# Fitting a minibinder to the NicS repressor

On the HTH-type transcriptional repressor NicS, helices and neighbouring loops form a patch where arginines and lysines mingle with tyrosines, threonines and aspartates. This is the surface covered here by a 65-residue minibinder. All structures and binding effects are computational predictions, with no experimental measurements behind them.

Target sequence: MSPDRTDTEPTPKRRRNKDLTREDILDVATAEFADKGYSGARVDDIAQRTHTTKRMIYYYFTDKETLYQAVLERSYRLIRELEQTLDISGLEPIAAIRAVAELTFDHHEQHPEFIRMVANENILRGEHIRRSPALTGLGAPAVDLLTHILRQGQDAGLFRTDVDALDIHMLISSYCVFRIANQYTFHALFDRDLTAPDLREHLRTMLGDVVVSFLLTRAD

Starting binder: MKFMSEEDKEEMLELIKVVKKKGHPEEEKELMDLVKKNENGEISYEDFLKRFDKVYDRVLGENNN

Backbone model:
């Protein structure tokens, strides 16, 4: 009987190594799902690129769908947490809504793999999000933030009263998502790179102007 | 390596628990028998992994999806 090589006991170091392995799997899985979609990504390929085994991926995540949902969950938590760090407590409603729009613009530019994953999930009509209670709860903080700003502007007589937080979220999100998700077809059709550095500040400012202009009441 | 480590055994047992929880008691037993075979020296760790993966993929892996 060969000697056992378990002379090291389970320790805080082993737990930290498992956490790092889990995060490495999530990083590689994010890239694979973004590039190939849910159906095209393979757990074998993820394992190979993370220098781990398929068994270890299933140990952390159980199956492919749960891994996919964990990737989406991490990505949505990141933007929700970023939104909550936005300090709007001293801002007038116009400045606050611009700040939310600009944060969203910057986030989507910095996370193109997330944008591709959302696009792929929409091809699947959101089925994996609907099957995850953790994911379906991640919309509420974004709505709460915008509801607060919208009501402040309405109470001040600045903002129109016939739209809600989801209307504003859709307006901001559609602009920011399109710029990243559709940049390639837009460039091919119209010869304009929506992500070109010399257009960035123009498009970022234009988003804020559009949202503010839409919200401002004309009757006051 | 001829025998799995205690660390590897703990990980394999956790995977087998998932198979049980997902309602595959025959495959759970099959996987537990593989653990015993390695502990008894009847199969090497490399042979254990090959057989384990085949059973696991059949019920929970990409071959079942």
């Amino acid at each position: 009987m060969s000697p056992d090589r378990t002379d090291t006991e389970p320790t805080p170091k082993r737990r930290r190594n498992k956490d790092l392995t889990r995060e490495d799997i999530l990083d590689v899985a994010t890239a694979e799902f973004a590039d190939k979609g849910y159906s095209g990504a393979r757990v074998d390929d993820i394992a190979q690129r993370t220098h781990t085994t398929k068994r270890m991926i299933y140990y952390y995540f159980t199956d492919k769908e749960t891994l996919y949902q964990a990737v989406l969950e991490r990505s949505y938590r990141l933007i929700r947490e970023l939104e909550q760090t936005l300090d709007i407590s001293g801002l007038e409603p116009i400045a606050a809504i611009r700040a939310v729009a600009e944060l969203t613009f910057d986030h989507h530019e910095q996370h193109p793999e997330f944008i591709r994953m959302v696009a792929n999930e929409n091809i699947l009509r959101g089925e994996h999000i609907r099957r995850s209670p953790a994911l379906t709860g991640l919309g509420a903080p974004a709505v709460d933030l915008l509801t607060h700003i919208l009501r402040q502007g309405q109470d001040a007589g600045l903002f129109r009263t016939d739209v809600d937080a989801l209307d504003i979220h859709m307006l901001i999100s559609s602009y920011c998502v399109f710029r990243i998700a559709n940049q390639y077809t837009f460039h091919a059709l119209f010869d304009r790179d929506l992500t070109a550095p010399d257009l960035r500040e123009h498009l970022r400012t234009m988003l804020g102007d559009v949202v503010v202009s839409f919200l401002l009441t004309r009757a006051d | 390596m001829k025998f799995m480590s205690e660390e590897d055994k703990e990980e394999m047992l956790e995977l087998i628990k998932v198979v049980k929880k997902k309602g595959h008691p025959e495959e759970e037993k099959e996987l537990m028998d593989l653990v015993k075979k390695n502990e008894n020296g009847e199969i090497s760790y490399e042979d254990f992994l090959k057989r384990f993966d085949k059973v696991y993929d059949r019920v929970l892996g990409e071959n079942n999806n």

Each trial makes replacements in the best binder so far, the incumbent, and is compared with it. The starting design has no reliably modelled position on NicS.

## The first and third helices

What happens with phenylalanine in place of Met12, a first-helix residue with no defined partner?

Prediction: Binding is weaker. Neither version docks convincingly, so contacts cannot explain the difference.

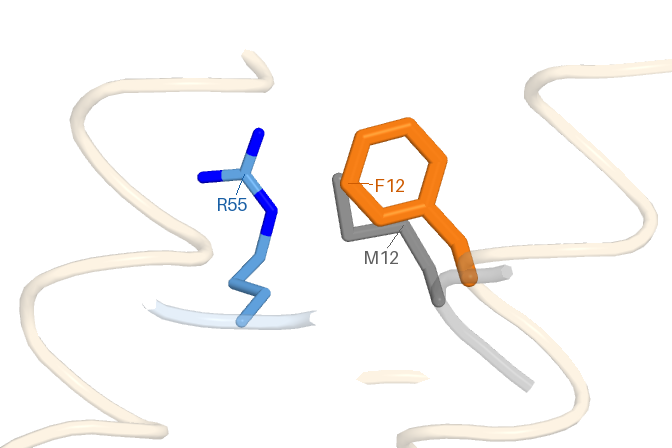
Phenylalanine in place of Met12 near target Arg55, with the old side chain gray, the new one orange and target residues blue. Only one of the repeated predictions is pictured each time, with dashes for its possible hydrogen bonds; only those that persist from model to model count as bonds in the text.

What about glutamine in place of Asp53, in the third helix, whose contacts are also undefined?

Prediction: Affinity decreases. A negative charge is removed, but the placement remains too uncertain to assign a cause.

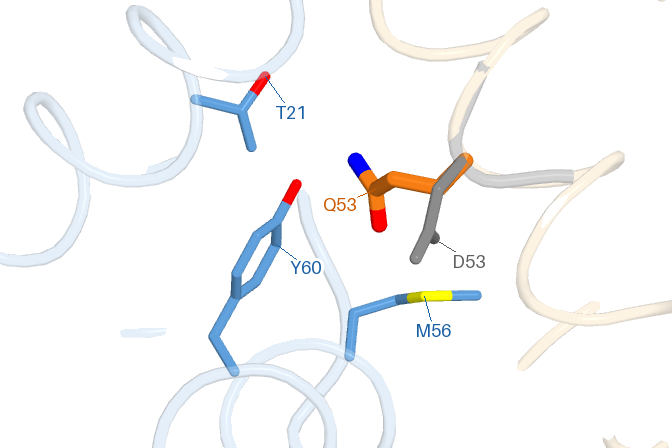
Glutamine in place of Asp53, with target Thr21, Met56 and Tyr60 and the old binder overlaid on the new pose.

How does histidine fare in place of Glu14, another first-helix residue without an established contact?

Prediction: Binding is stronger, and this becomes the incumbent. The binder now has a credible pose, with His14 against target Tyr59. A ring may suit that aromatic surface better than a carboxylate does.

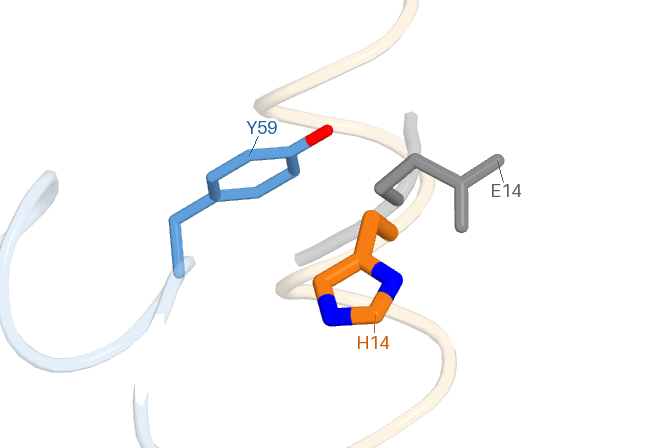
Histidine in place of Glu14, beside target Tyr59.

What follows from phenylalanine in place of His14, against target Tyr59?

Prediction: The variant binds more weakly. Its placement becomes uncertain, suggesting that histidine's polar nitrogens or smaller size matter as well as its ring.

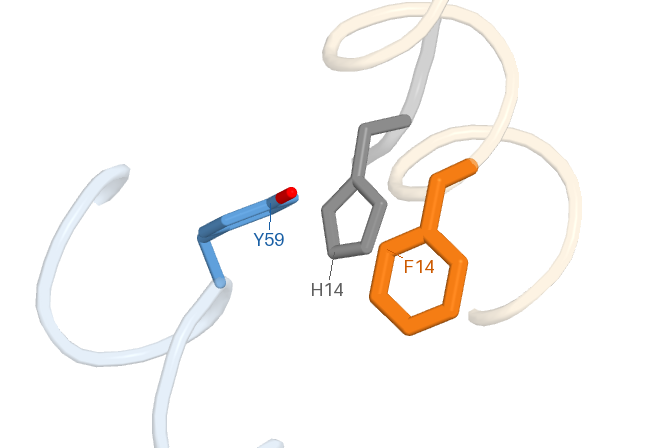
Phenylalanine in place of His14, beside target Tyr59.

## Charged contacts and the tail

Binder Asp53 forms a salt bridge with target Arg55. Glu62, in the binder's tail loop, pairs with target Arg42, hydrogen-bonds to the Val43 backbone and lies near the like-charged Asp44. What happens with tryptophan in place of Asp53 and tyrosine in place of Glu62?

Prediction: Affinity decreases sharply, and no dependable pose remains. Losing two acidic partners for arginines is a plausible cause, though neither replacement can be blamed alone.

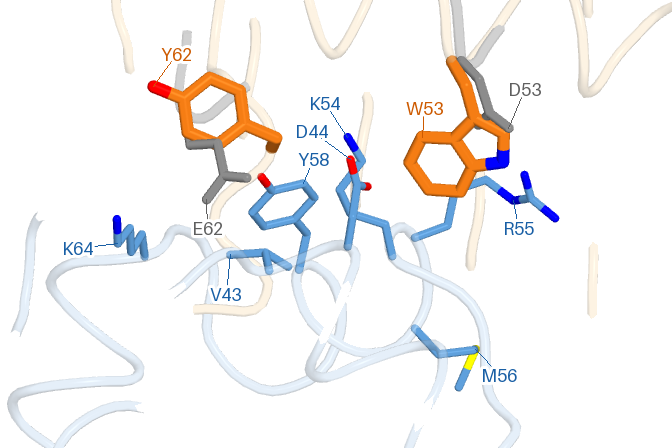
Tryptophan in place of Asp53 and tyrosine in place of Glu62, overlaid on the earlier pose near target Val43, Asp44, Arg55 and Lys64.

Does glutamine in place of Asn63, a tail residue that grazes target Arg42, make a difference?

Prediction: Binding is about the same, so the incumbent stays. The longer amide finds no lasting partner, suggesting the original contact contributes little.

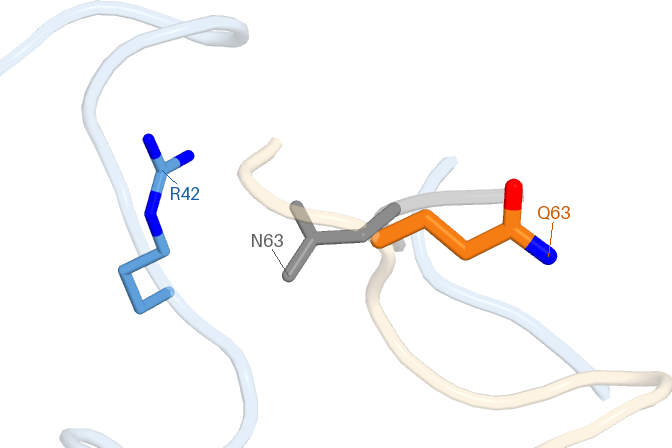
Glutamine in place of Asn63, near target Arg42.

In the first helix, Glu7 forms salt bridges with target Arg14 and Lys18, and binder Lys22 forms one with target Asp63. What comes of histidine in place of Glu7 and glutamate in place of Lys22?

Prediction: The pair impairs binding and leaves the docking unresolved. Together they probably spoil the charge match, removing one acid from basic neighbours and putting another beside an aspartate.

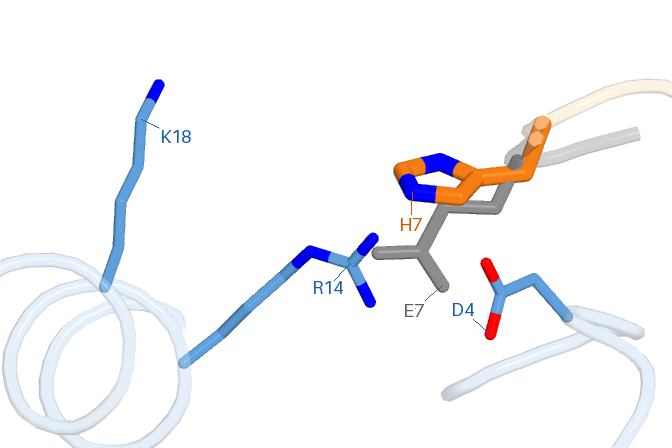
Histidine in place of Glu7, with target Asp4, Arg14 and Lys18.

## Around target Arg55 and Arg42

First-helix Leu15 nestles against target Arg55, Tyr58 and Tyr59. What does tyrosine do in its place?

Prediction: Binding is much weaker. The binder loses its defined position, perhaps because a space suited to leucine cannot take a larger ring with a polar tip.

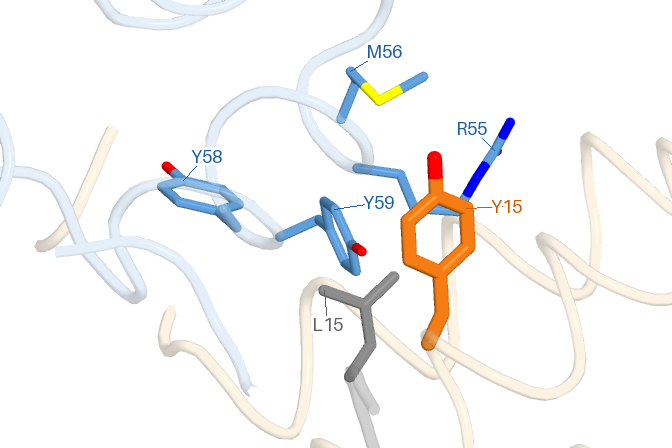
Tyrosine in place of Leu15, among target Arg55, Met56, Tyr58 and Tyr59.

And tyrosine in place of Phe52, which rests against target Arg55 from the third helix?

Prediction: Affinity decreases, with no trustworthy pose. The only addition is a hydroxyl, which may be crowded or lack a hydrogen-bond partner.

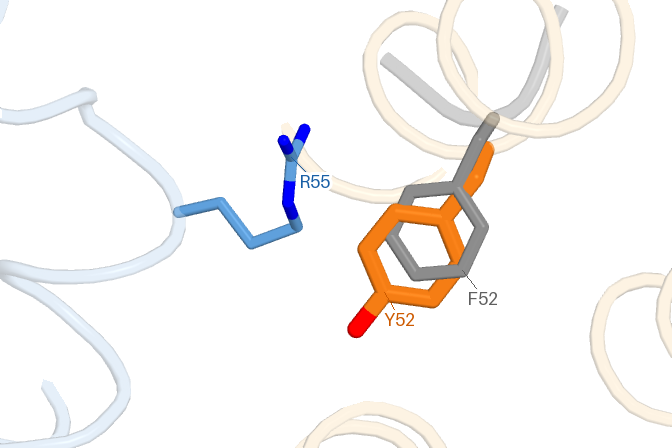
Tyrosine in place of Phe52, beside target Arg55.

Back in the tail, how does valine fare in place of Asn63, at the edge of target Arg42?

Prediction: Affinity is essentially unchanged, and asparagine stays. Valine brushes the same arginine, so this position seems fairly indifferent to polarity.

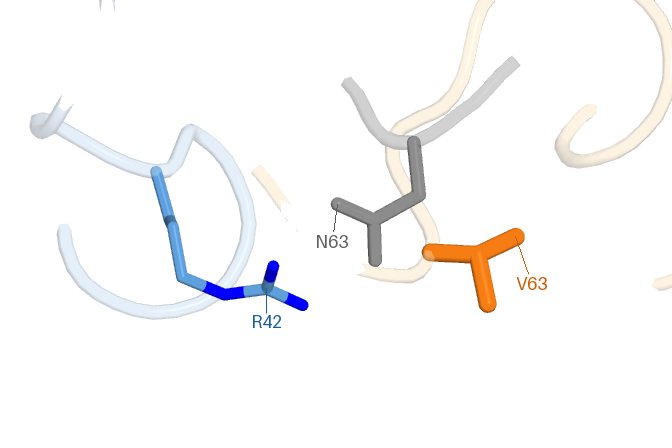
Valine in place of Asn63 near target Arg42, with the old binder overlaid on the new pose.

Third-helix Leu49 only just reaches target Arg55. What happens with phenylalanine in its place?

Prediction: The variant binds more weakly. Its docking is uncertain, and the extra bulk may disturb either the interface or the binder's own packing.

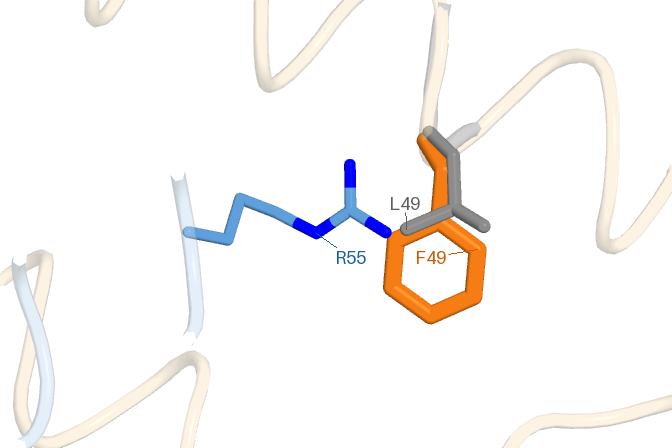
Phenylalanine in place of Leu49, overlaid on the earlier pose beside target Arg55.

## Along the helices and beside target Thr62

What is the effect of asparagine in place of Val18, which meets target Thr62 from the first helix?

Prediction: Affinity increases, and Asn18 joins His14 in the incumbent. It still touches target Thr62, where an amide may suit the polar surroundings better.

Changes elsewhere may also contribute. Binder Asn64 and Asn65 gain hydrogen bonds to the target backbone at Lys64 and Val43, respectively, while binder Glu7 and Glu62 lose their salt bridges to target Lys18 and Arg42.

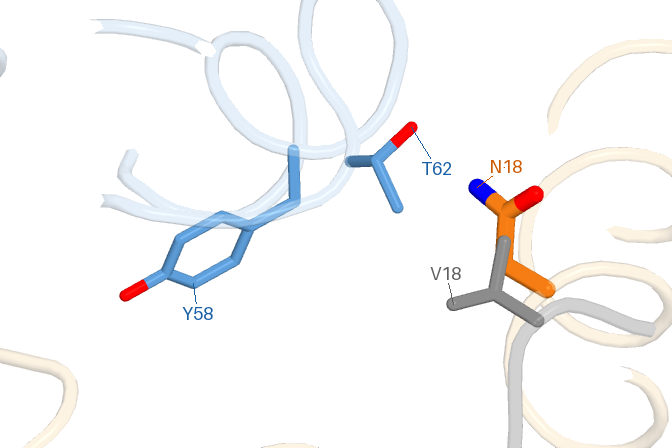
Asparagine in place of Val18, with target Tyr58 and Thr62.

First-helix Glu10 skims target Asp7 and Thr8. What does arginine do in its place?

Prediction: It impairs binding. The new positive charge lies near target Arg14, suggesting repulsion, and the tail's newly gained hydrogen bonds disappear.

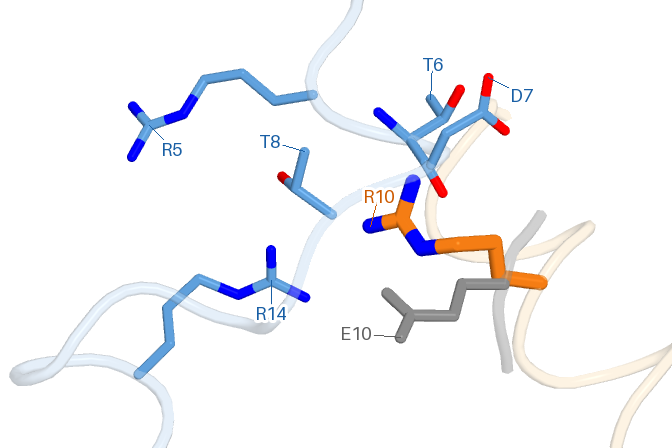
Arginine in place of Glu10, near target Asp7, Thr8 and Arg14.

What about tryptophan in place of Met12, which now lies against target Arg55?

Prediction: Binding is far weaker. Tryptophan still meets that arginine, but the binder shifts. Its Asn18 and Tyr56 gain hydrogen bonds to the backbones of target Tyr58 and Thr62, and its Lys22 transfers its packing from target Asp63 to Thr62. Binder Phe52 and Leu60 lose their packing against target Arg55 and Tyr58. Together with the earlier phenylalanine, this suggests that bulky rings fit here less well than flexible methionine.

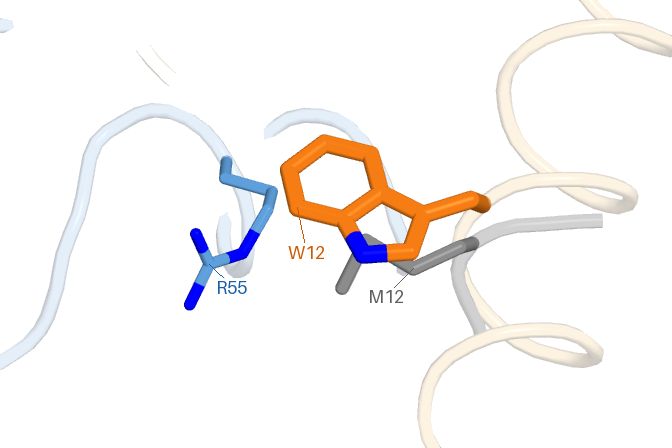
Tryptophan in place of Met12, beside target Arg55.

Neither first-helix Lys17 nor third-helix Val59 touches NicS consistently. What happens with glutamate in place of Lys17 and alanine in place of Val59?

Prediction: The variant binds much more tightly, and both replacements enter the incumbent. Neither new residue holds a target contact. The binder shifts, with the same gains and losses just described for tryptophan, so those contacts alone cannot explain the outcome. A more negative binder may suit this basic patch, or alanine may help the helices settle, but the two effects are not separated.

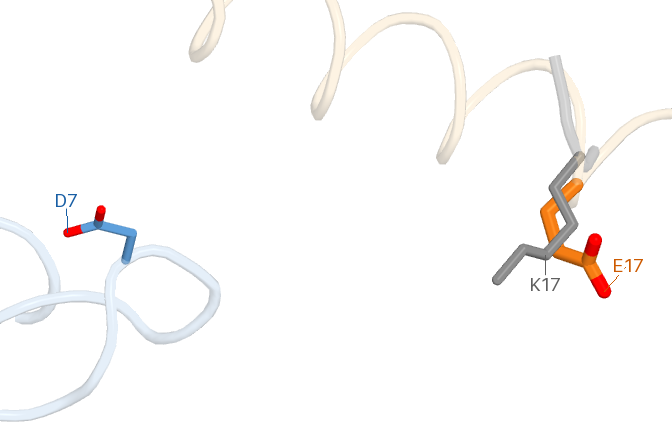
Glutamate in place of Lys17, with target Asp7.

How does glutamate fare in place of Lys54, a third-helix residue with no regular target partner?

Prediction: Binding is about as strong as before, and lysine stays. The glutamate also lacks a partner. Binder Glu62 gains a salt bridge and Asn63 a hydrogen bond, both to target Arg42, without evident benefit.

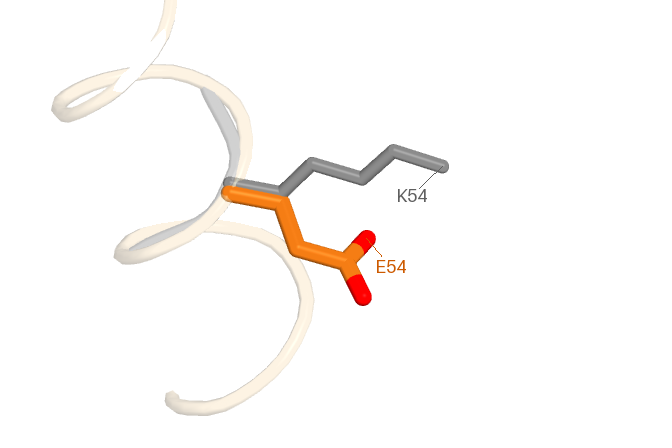
Glutamate in place of Lys54, with no target residue close enough to show.

Binder Asn18 now hydrogen-bonds to the backbone of target Tyr58 and touches Thr62. What comes of isoleucine in its place?

Prediction: Affinity decreases greatly. Isoleucine still touches target Thr62, but its side chain cannot hydrogen-bond. Binder His14 and Tyr56 also lose their bonds to the target backbone, and binder Lys22 leaves target Thr62. Since valine also fares worse than asparagine, the amide probably supports a wider polar network.

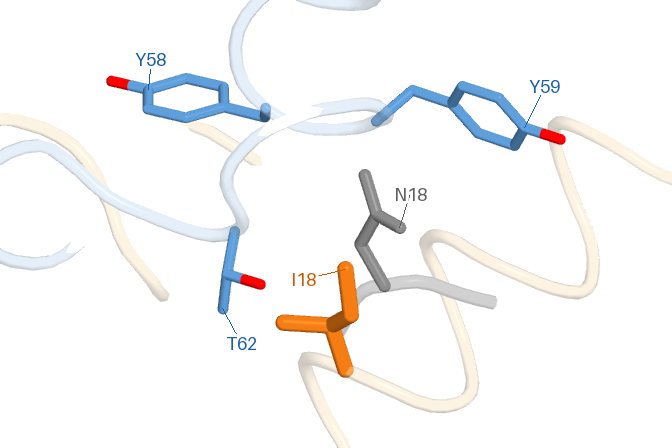
Isoleucine in place of Asn18, with target Tyr58, Tyr59 and Thr62.

## The whole interface

The best design carries histidine in place of Glu14, glutamate in place of Lys17, asparagine in place of Val18 and alanine in place of Val59. It is predicted to bind much more tightly than the start, through a confidently modelled interface.

Final binder: MKFMSEEDKEEMLHLIENVKKKGHPEEEKELMDLVKKNENGEISYEDFLKRFDKVYDRALGENNN

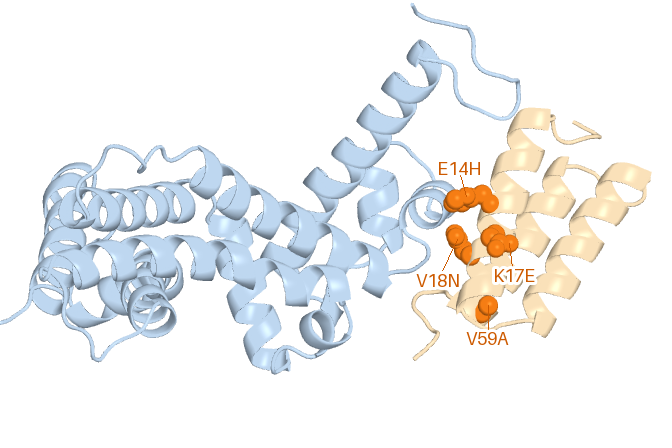
The final complex, with NicS pale blue, the binder pale orange and side chains that differ from the start as orange spheres.

At the centre, the predictions favor a close fit around target Arg55, Tyr58 and Tyr59, supplied by the binder's aliphatic Met12, Leu15 and Leu49 and its aromatic Tyr56. They also favor side chains that can hydrogen-bond to the target backbone: binder His14 to Tyr59, Asn18 to Tyr58 and Tyr56 to Thr62.

Around that centre, the preferred binder is mostly acidic. Its Glu7, Glu11, Asp53, Asp57 and Glu62 pair with target Arg14, Lys18, Arg55, Lys54 and Lys64, respectively, while its Lys22 pairs with target Asp63. Binder Glu17 and Ala59 are favored together despite making no steady contact, and positions 54 and 63 tolerate the replacements tried.

The predictions argue against larger aromatic side chains at binder positions 12, 15, 49 and 52, purely hydrophobic ones at 14 and 18, a positive charge near target Arg14, and paired replacements that remove salt bridges.